Designing a nanobody against a metal ABC transporter ATPase

How can a binder cover a surface where charged side chains lie beside small nonpolar patches and exposed backbone? That is the problem at this site on a metal ABC transporter ATPase from Pseudomonadaceae. Burying nonpolar surface is favorable, but polar groups that lose their water need new partners.

Target sequence: MTLGELVRLAEAGQVRALEVVSLPGSHYLVRAQLAERCLTLHDARGSSAHLRSTGEVRELLGNWPVLQKLPCTLVQHVAQDEACAVRSGPIEPLRMPFRLGAA

Starting nanobody: EVQLVESGGGLVQAGGSLRLSCAASGRTSSINDVGWFRQAPGKERTFVARIFLSDGDTYYADSVKGRFTISRDNAKNTVYLQMNSLKPEDTAIYYCAALTVDESGTVNDYWGQGTQVTVSS

Predicted starting complex, target first:
Amino acid sequence: MTLGELVRLAEAGQVRALEVVSLPGSHYLVRAQLAERCLTLHDARGSSAHLRSTGEVRELLGNWPVLQKLPCTLVQHVAQDEACAVRSGPIEPLRMPFRLGAA
Amino acid sequence: EVQLVESGGGLVQAGGSLRLSCAASGRTSSINDVGWFRQAPGKERTFVARIFLSDGDTYYADSVKGRFTISRDNAKNTVYLQMNSLKPEDTAIYYCAALTVDESGTVNDYWGQGTQVTVSS
Repeated sequence: MTLGELVRLAEAGQVRALEVVSLPGSHYLVRAQLAERCLTLHDARGSSAHLRSTGEVRELLGNWPVLQKLPCTLVQHVAQDEACAVRSGPIEPLRMPFRLGAA
Repeated sequence: EVQLVESGGGLVQAGGSLRLSCAASGRTSSINDVGWFRQAPGKERTFVARIFLSDGDTYYADSVKGRFTISRDNAKNTVYLQMNSLKPEDTAIYYCAALTVDESGTVNDYWGQGTQVTVSS
């Protein structure tokens, strides 16, 4: 989905929460949680938007009042294979509150 | 936990008015926003209106703009939906829903049991 679509969905009450997903290499995705699905923010070319910092996420989204008011979480996935140790079972990501309207 | 109880539904003739109430109890300080949704028989649940408790901003579905008003009474932990100029197509079960955020940032949805609104022609 594009940013414009995200704003329209949020204004129509279809977006429950936002997630800022940290990827290896200091890249971030923005995901929107809807009732039965999760959608990723895309750039103008139709690929997933990869942002270089949480500051870039705030610059992109922070001028939209409806988005600033949604619950937002920073999600940090732990890279299993990068730890040099093999663990069985799933590794849960780290989650913390994230504010769009603050620098 | 949050509990929501809707009331105020009923049978009304087209052109009439109803006011729905959504009373919240429990950990109401964790509520981020409250919305009204409706489901007609055999159809998917659809958005009607939403109010953010932080600043009182409201949002409406296009089909109800100008006819419905969402409001709140913070002292009573109650959100209202004033429905004017009702049409037969407004017939549905109306649900209120609260989105909460706890201290760890976990987001939860809570739904009422629903109240029937029937608009006769």

All structures are predicted, and each outcome comes from comparing computed interfaces rather than from measurement. Numbering is sequential along each chain, with no antibody scheme, and residues belong to the binder unless marked as the target's.

1. What does N32Y + F52L + S54K + V107T do to the starting design? N32 in CDR1 hydrogen-bonds to the backbone of target K69 and touches target P71. In CDR2, F52 rests against target K69 and L70, while S54 has no lasting contact. V107 in CDR3 meets target A17 and P71. Result: The modelled interface deteriorates. The mutant has no reliable predicted placement, and the loss cannot be assigned to one mutation.

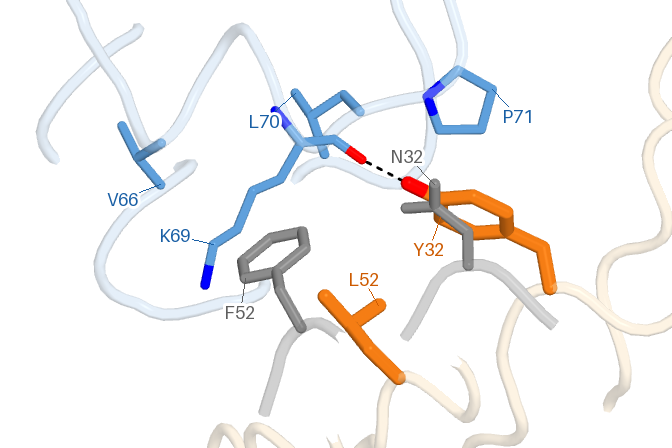
N32Y and F52L beside target V66, K69, L70 and P71, with old side chains gray, new ones orange and target residues blue. Each close-up shows one of several predicted models, with close polar atoms joined by dashes; only those that persist from model to model count as bonds in the text.

2. How does V101Y + S104G fare? Within CDR3, V101 touches target P71 and S104 grazes target P97. Result: Computed binding goes up, making this the best design so far. Y101 lies against target P71, C72 and P97 and hydrogen-bonds to the backbone of target C72 and F98. G104 brushes target R95, M96 and P97. Tyrosine plausibly suits this mix of proline rings and exposed backbone, although the glycine may also contribute.

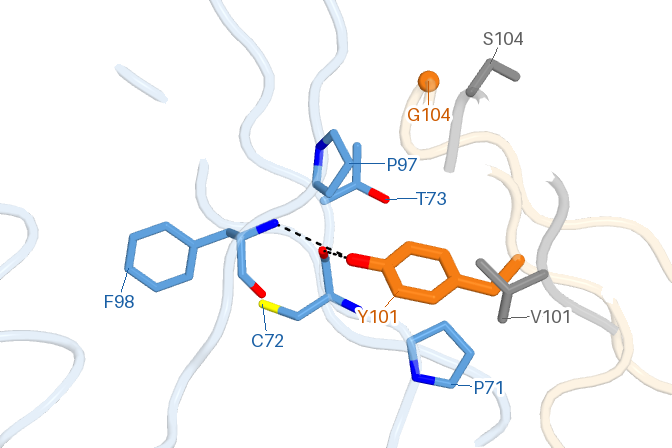
V101Y and S104G with target P71, C72, T73, P97 and F98.

3. What follows from F52G + Y59S in CDR2? F52 covers target K69 and L70, while Y59 contacts target E11 and V66 and hydrogen-bonds to target K69. Result: The pair is expected to reduce affinity. The nanobody adopts a different pose, with G52 making no stable contact and S59 hydrogen-bonding to target R58. Removing both rings probably takes away support for the earlier orientation.

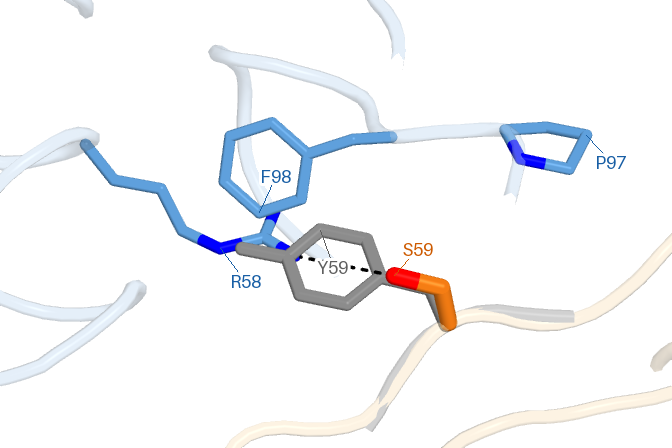
Y59S with target R58, P97 and F98, the old binder overlaid on the new pose.

4. What is the effect of D55L + Y101V? D55 in CDR2 forms a salt bridge with target K69, and Y101 spans target P71, C72 and P97. Result: Computed binding drops sharply, and no dependable pose emerges. Losing a charge pair along with the tyrosine's packing and hydrogen bonds is a likely cause.

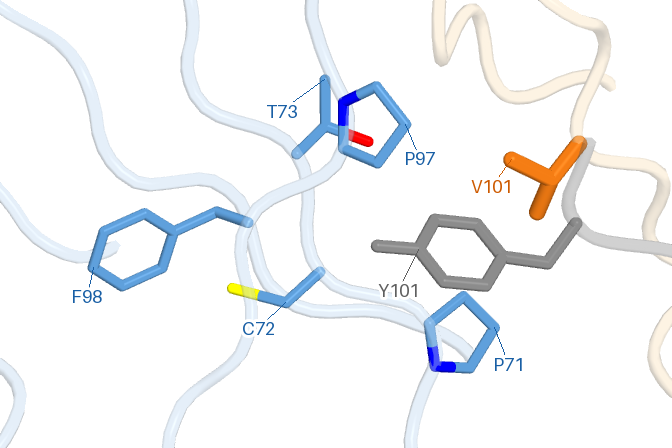
Y101V with target P71, C72, T73, P97 and F98.

5. How does N32Y + E103R + T106V + D109S compare with the best design so far? N32 engages target P71 and the backbone of target K69. In CDR3, E103 grazes target P97, T106 has no consistent partner, and D109 forms a salt bridge with target R16. Result: The modelled interface improves, and all four mutations are kept. Y32 retains the backbone bond and adds target L70, S109 hydrogen-bonds to target R16, and R103 and V106 make only light contact. In the framework, F37 now meets target A35 and R45 forms a salt bridge with target E36. Broader coverage may outweigh the loss of some CDR2 packing and of Y101's bond to target F98, but no mutation can be credited alone.

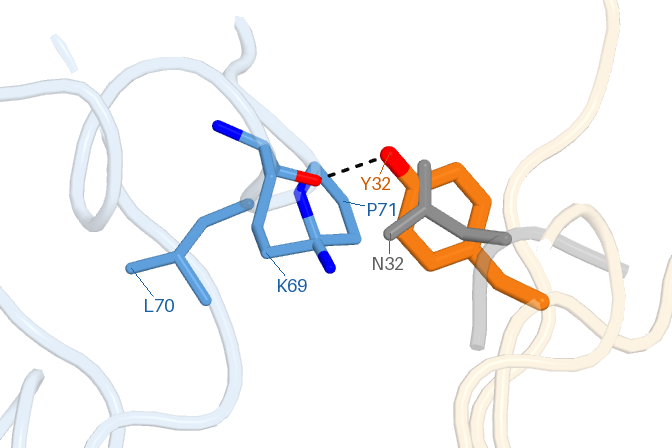
N32Y with target K69, L70 and P71.

6. What happens with R103S + V107P? R103 skims target P97, and V107 sits against target A17. Result: The mutant is expected to reduce affinity greatly. Both contacts persist, while Y59 gains target V66 and V106 gains target R95, so contacts do not explain the loss. Proline might strain the CDR3 backbone.

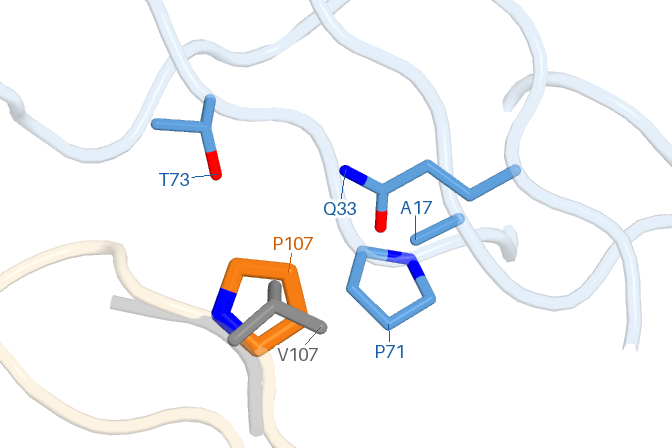
V107P with target A17, Q33, P71 and T73.

7. Where does L99F + Y101S + G105S + S109L lead? In CDR3, L99 lies against target R16 and P71, and Y101 covers target P71, C72 and P97. The G105 backbone hydrogen-bonds to target T73, as S109 does to target R16. Result: The modelled interface deteriorates severely, leaving the placement uncertain. Crowding at 99, the missing ring at 101 and lost hydrogen bonds could all contribute.

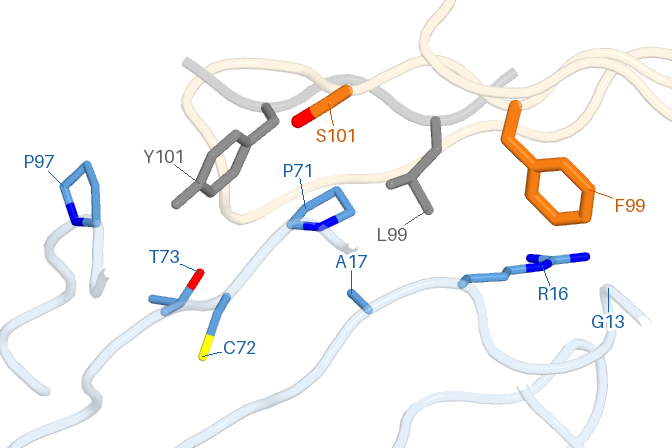
Y101S and L99F with target G13, R16, A17, P71, C72, T73 and P97.

8. What does L99D + G104T do? L99 contacts target R16 and P71, and G104 shares a backbone-to-backbone hydrogen bond with target M96. Result: Computed binding goes far down, with no trustworthy pose. Although aspartate could in principle pair with target R16, burying its charge beside a proline is probably costly. Threonine may also restrict the loop.

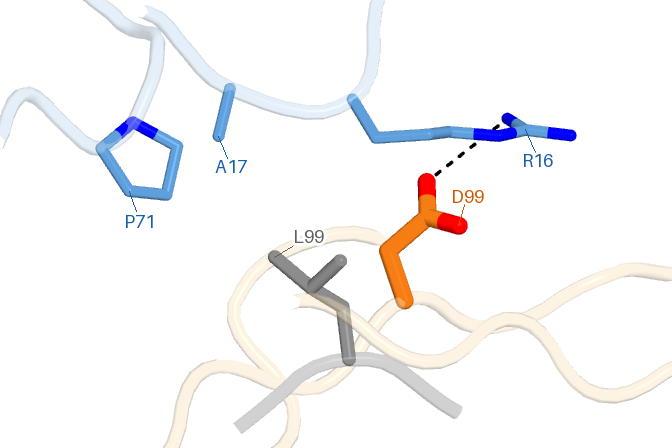
L99D with target R16, A17 and P71.

9. How does Y32M + R50S + Y59S + G105T perform? Y32 engages target K69, L70 and P71, and R50 in CDR2 hydrogen-bonds to the backbone of target G13, V15 and R16. Y59 touches target G13 and K69, and G105 bonds to target T73. Result: A large reduction in affinity is expected, and the pose is unresolved. Serine probably cannot replace arginine's reach to the backbone, though any of the four mutations may matter.

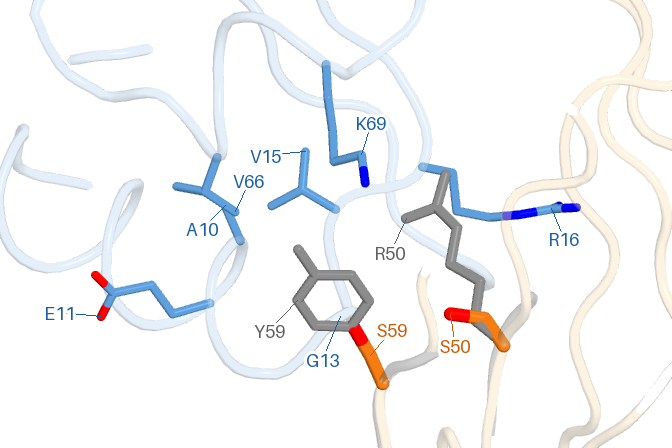
R50S and Y59S, overlaid on the earlier design's pose, with target A10, E11, G13, V15, R16, V66 and K69.

10. What comes of Y32I + D57Y + Y59F + G105A? Y32 and Y59 both contact target K69, D57 in CDR2 forms a salt bridge with it, and G105 bonds to target T73. Result: The modelled interface deteriorates greatly, and the mutant cannot be placed with confidence. Disturbing several of the lysine's partners is one possible cause, and losing glycine's flexibility is another.

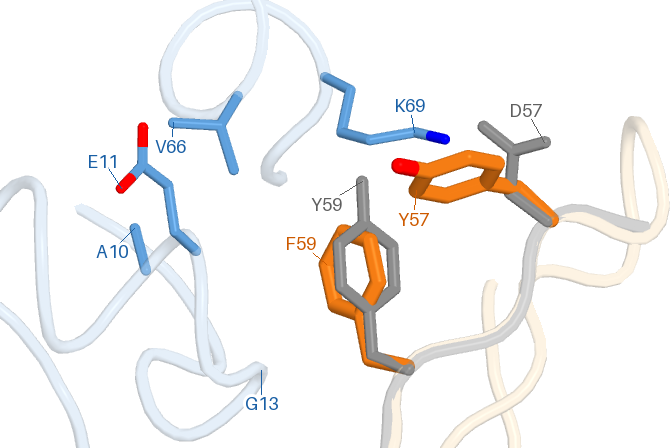
Y59F and D57Y, overlaid on the earlier design's pose, with target A10, E11, G13, V66 and K69.

11. What does L99G do alone? The leucine rests against target R16 and P71. Result: Computed binding falls steeply. G99 only grazes target R16. Y32 leaves target L70 and shifts its backbone bond from target K69 to target R16, and R45 loses its packing against target E36. Leucine appears to fill a space that keeps other contacts aligned.

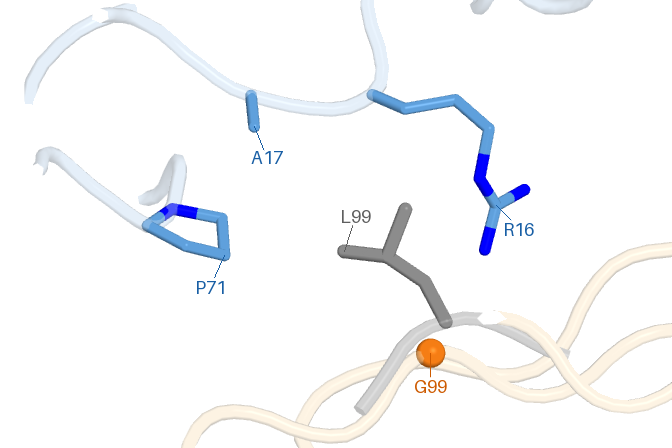
L99G with target R16, A17 and P71.

12. How does L99T affect the same contact with target R16 and P71? Result: Computed binding goes down, though less than with glycine. T99 touches both residues only lightly, and R45 again loses its packing against target E36. The shorter, more polar threonine seems to fill only part of leucine's space.

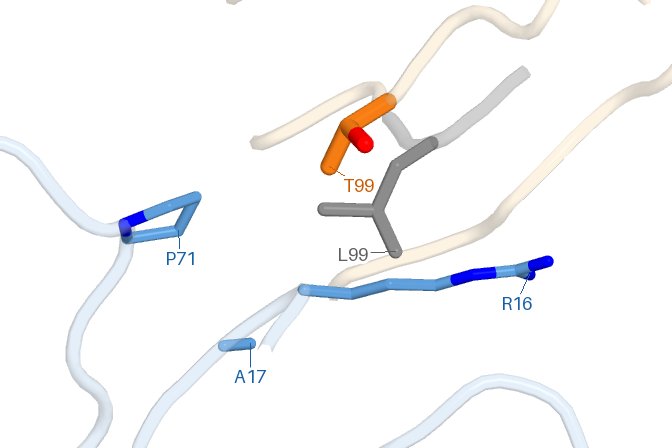
L99T with target R16, A17 and P71.

13. What is the effect of Y59Q? In the best design so far, Y59 leans on target G13 and K69. Result: The mutation is expected to enhance affinity and is carried forward. Q59 merely brushes target V66. F37 gains target R16, while R50 settles against target G13 and gives up its backbone bond to target R16. Glutamine's own contacts do not explain the gain, which may come from its neighbors repacking.

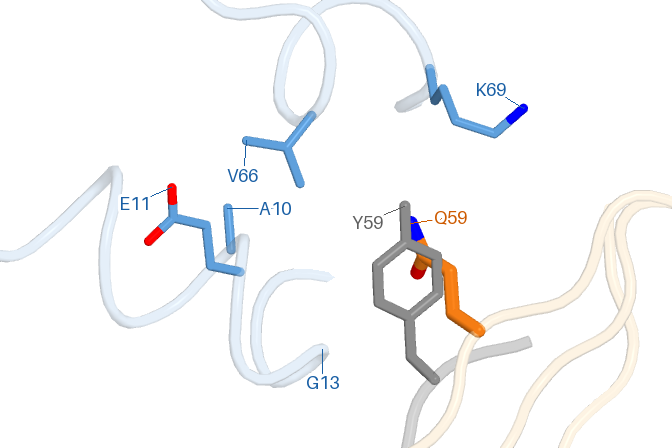
Y59Q with target A10, E11, G13, V66 and K69.

14. How does Y101V + R103E + G104S + V107T fare? Y101 covers target P71, C72 and P97, R103 and G104 graze the target around its P97, and V107 meets target A17. Result: The modelled interface deteriorates. V101 keeps only target P71, T107 shifts to that same proline, and E103 has no regular partner. S104 bonds to the backbone of target M96 and V106 gains target R95, but these may be too little to replace the tyrosine's contacts.

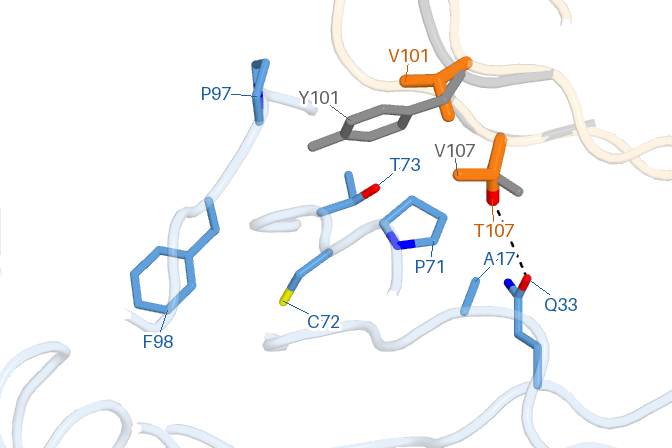
Y101V and V107T with target A17, Q33, P71, C72, T73, P97 and F98.

15. What happens with F52L + R103Y? F52 lies along target K69, and R103 skims target P97. Result: Computed binding drops greatly, and no reliable pose is found. A flat ring may support the lysine's hydrocarbon stem better than leucine does, but F52L is never tested alone.

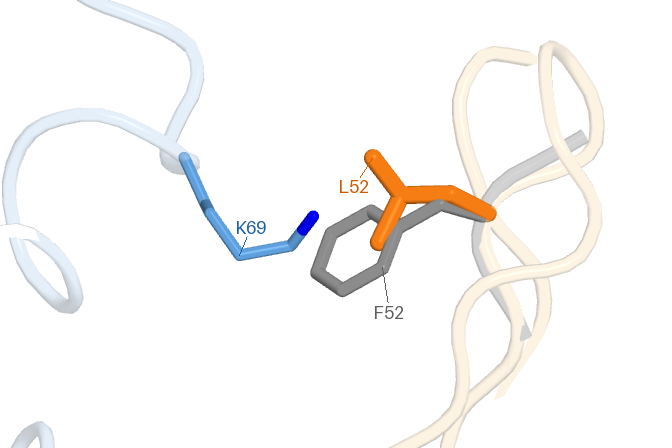
F52L, overlaid on the earlier design's pose, with target K69.

16. What does R103Q do? The arginine makes only glancing contact with target P97. Result: Computed binding is essentially unchanged, and R103 stays. Q103 makes the same light contact, suggesting that positive charge matters little here.

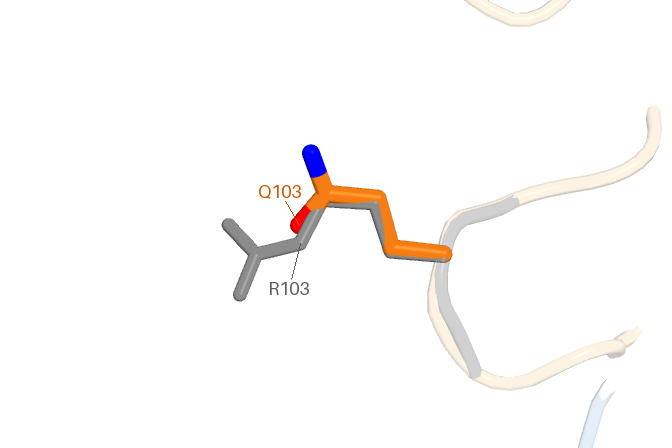
R103Q, with no target residue near enough to be drawn.

The best design overall is mutant 13, which carries N32Y + Y59Q + V101Y + E103R + S104G + T106V + D109S. Its interface is predicted with confidence, and its computed binding is far above that of the start.

Final nanobody: EVQLVESGGGLVQAGGSLRLSCAASGRTSSIYDVGWFRQAPGKERTFVARIFLSDGDTQYADSVKGRFTISRDNAKNTVYLQMNSLKPEDTAIYYCAALTYDRGGVVNSYWGQGTQVTVSS

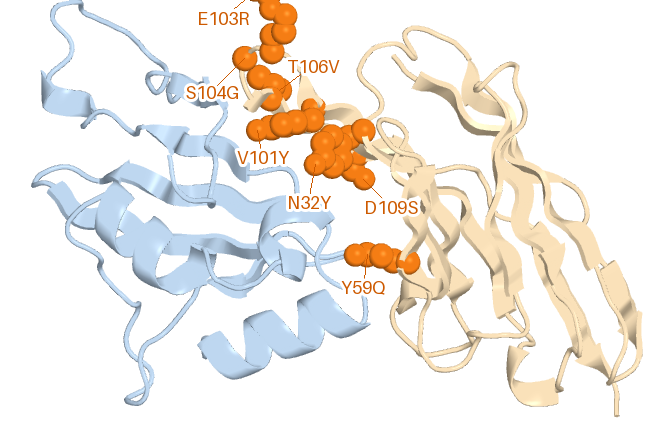
The final complex, with the target pale blue, the binder pale orange and side chains that differ from the start as orange spheres.

What does this target want from a binder? The predictions most clearly favor leucine at 99, against target R16 and P71, and glutamine over tyrosine at 59. Evidence from combined mutations favors tyrosines at 32 and 101, which flank target P71 and hydrogen-bond to exposed backbone. It also supports keeping aromatic F52 and acidic D55 and D57 around target K69, the long hydrogen-bond donor R50 at target G13, and V107 on target A17. Framework F37 and R45 extend the modelled interface to target A35 and E36, while position 103 accepts arginine or glutamine. The predictions disfavor shrinking L99 and, less certainly, placing a charge at 99, removing the rings at 52 or 101, replacing G105, or putting proline at 107.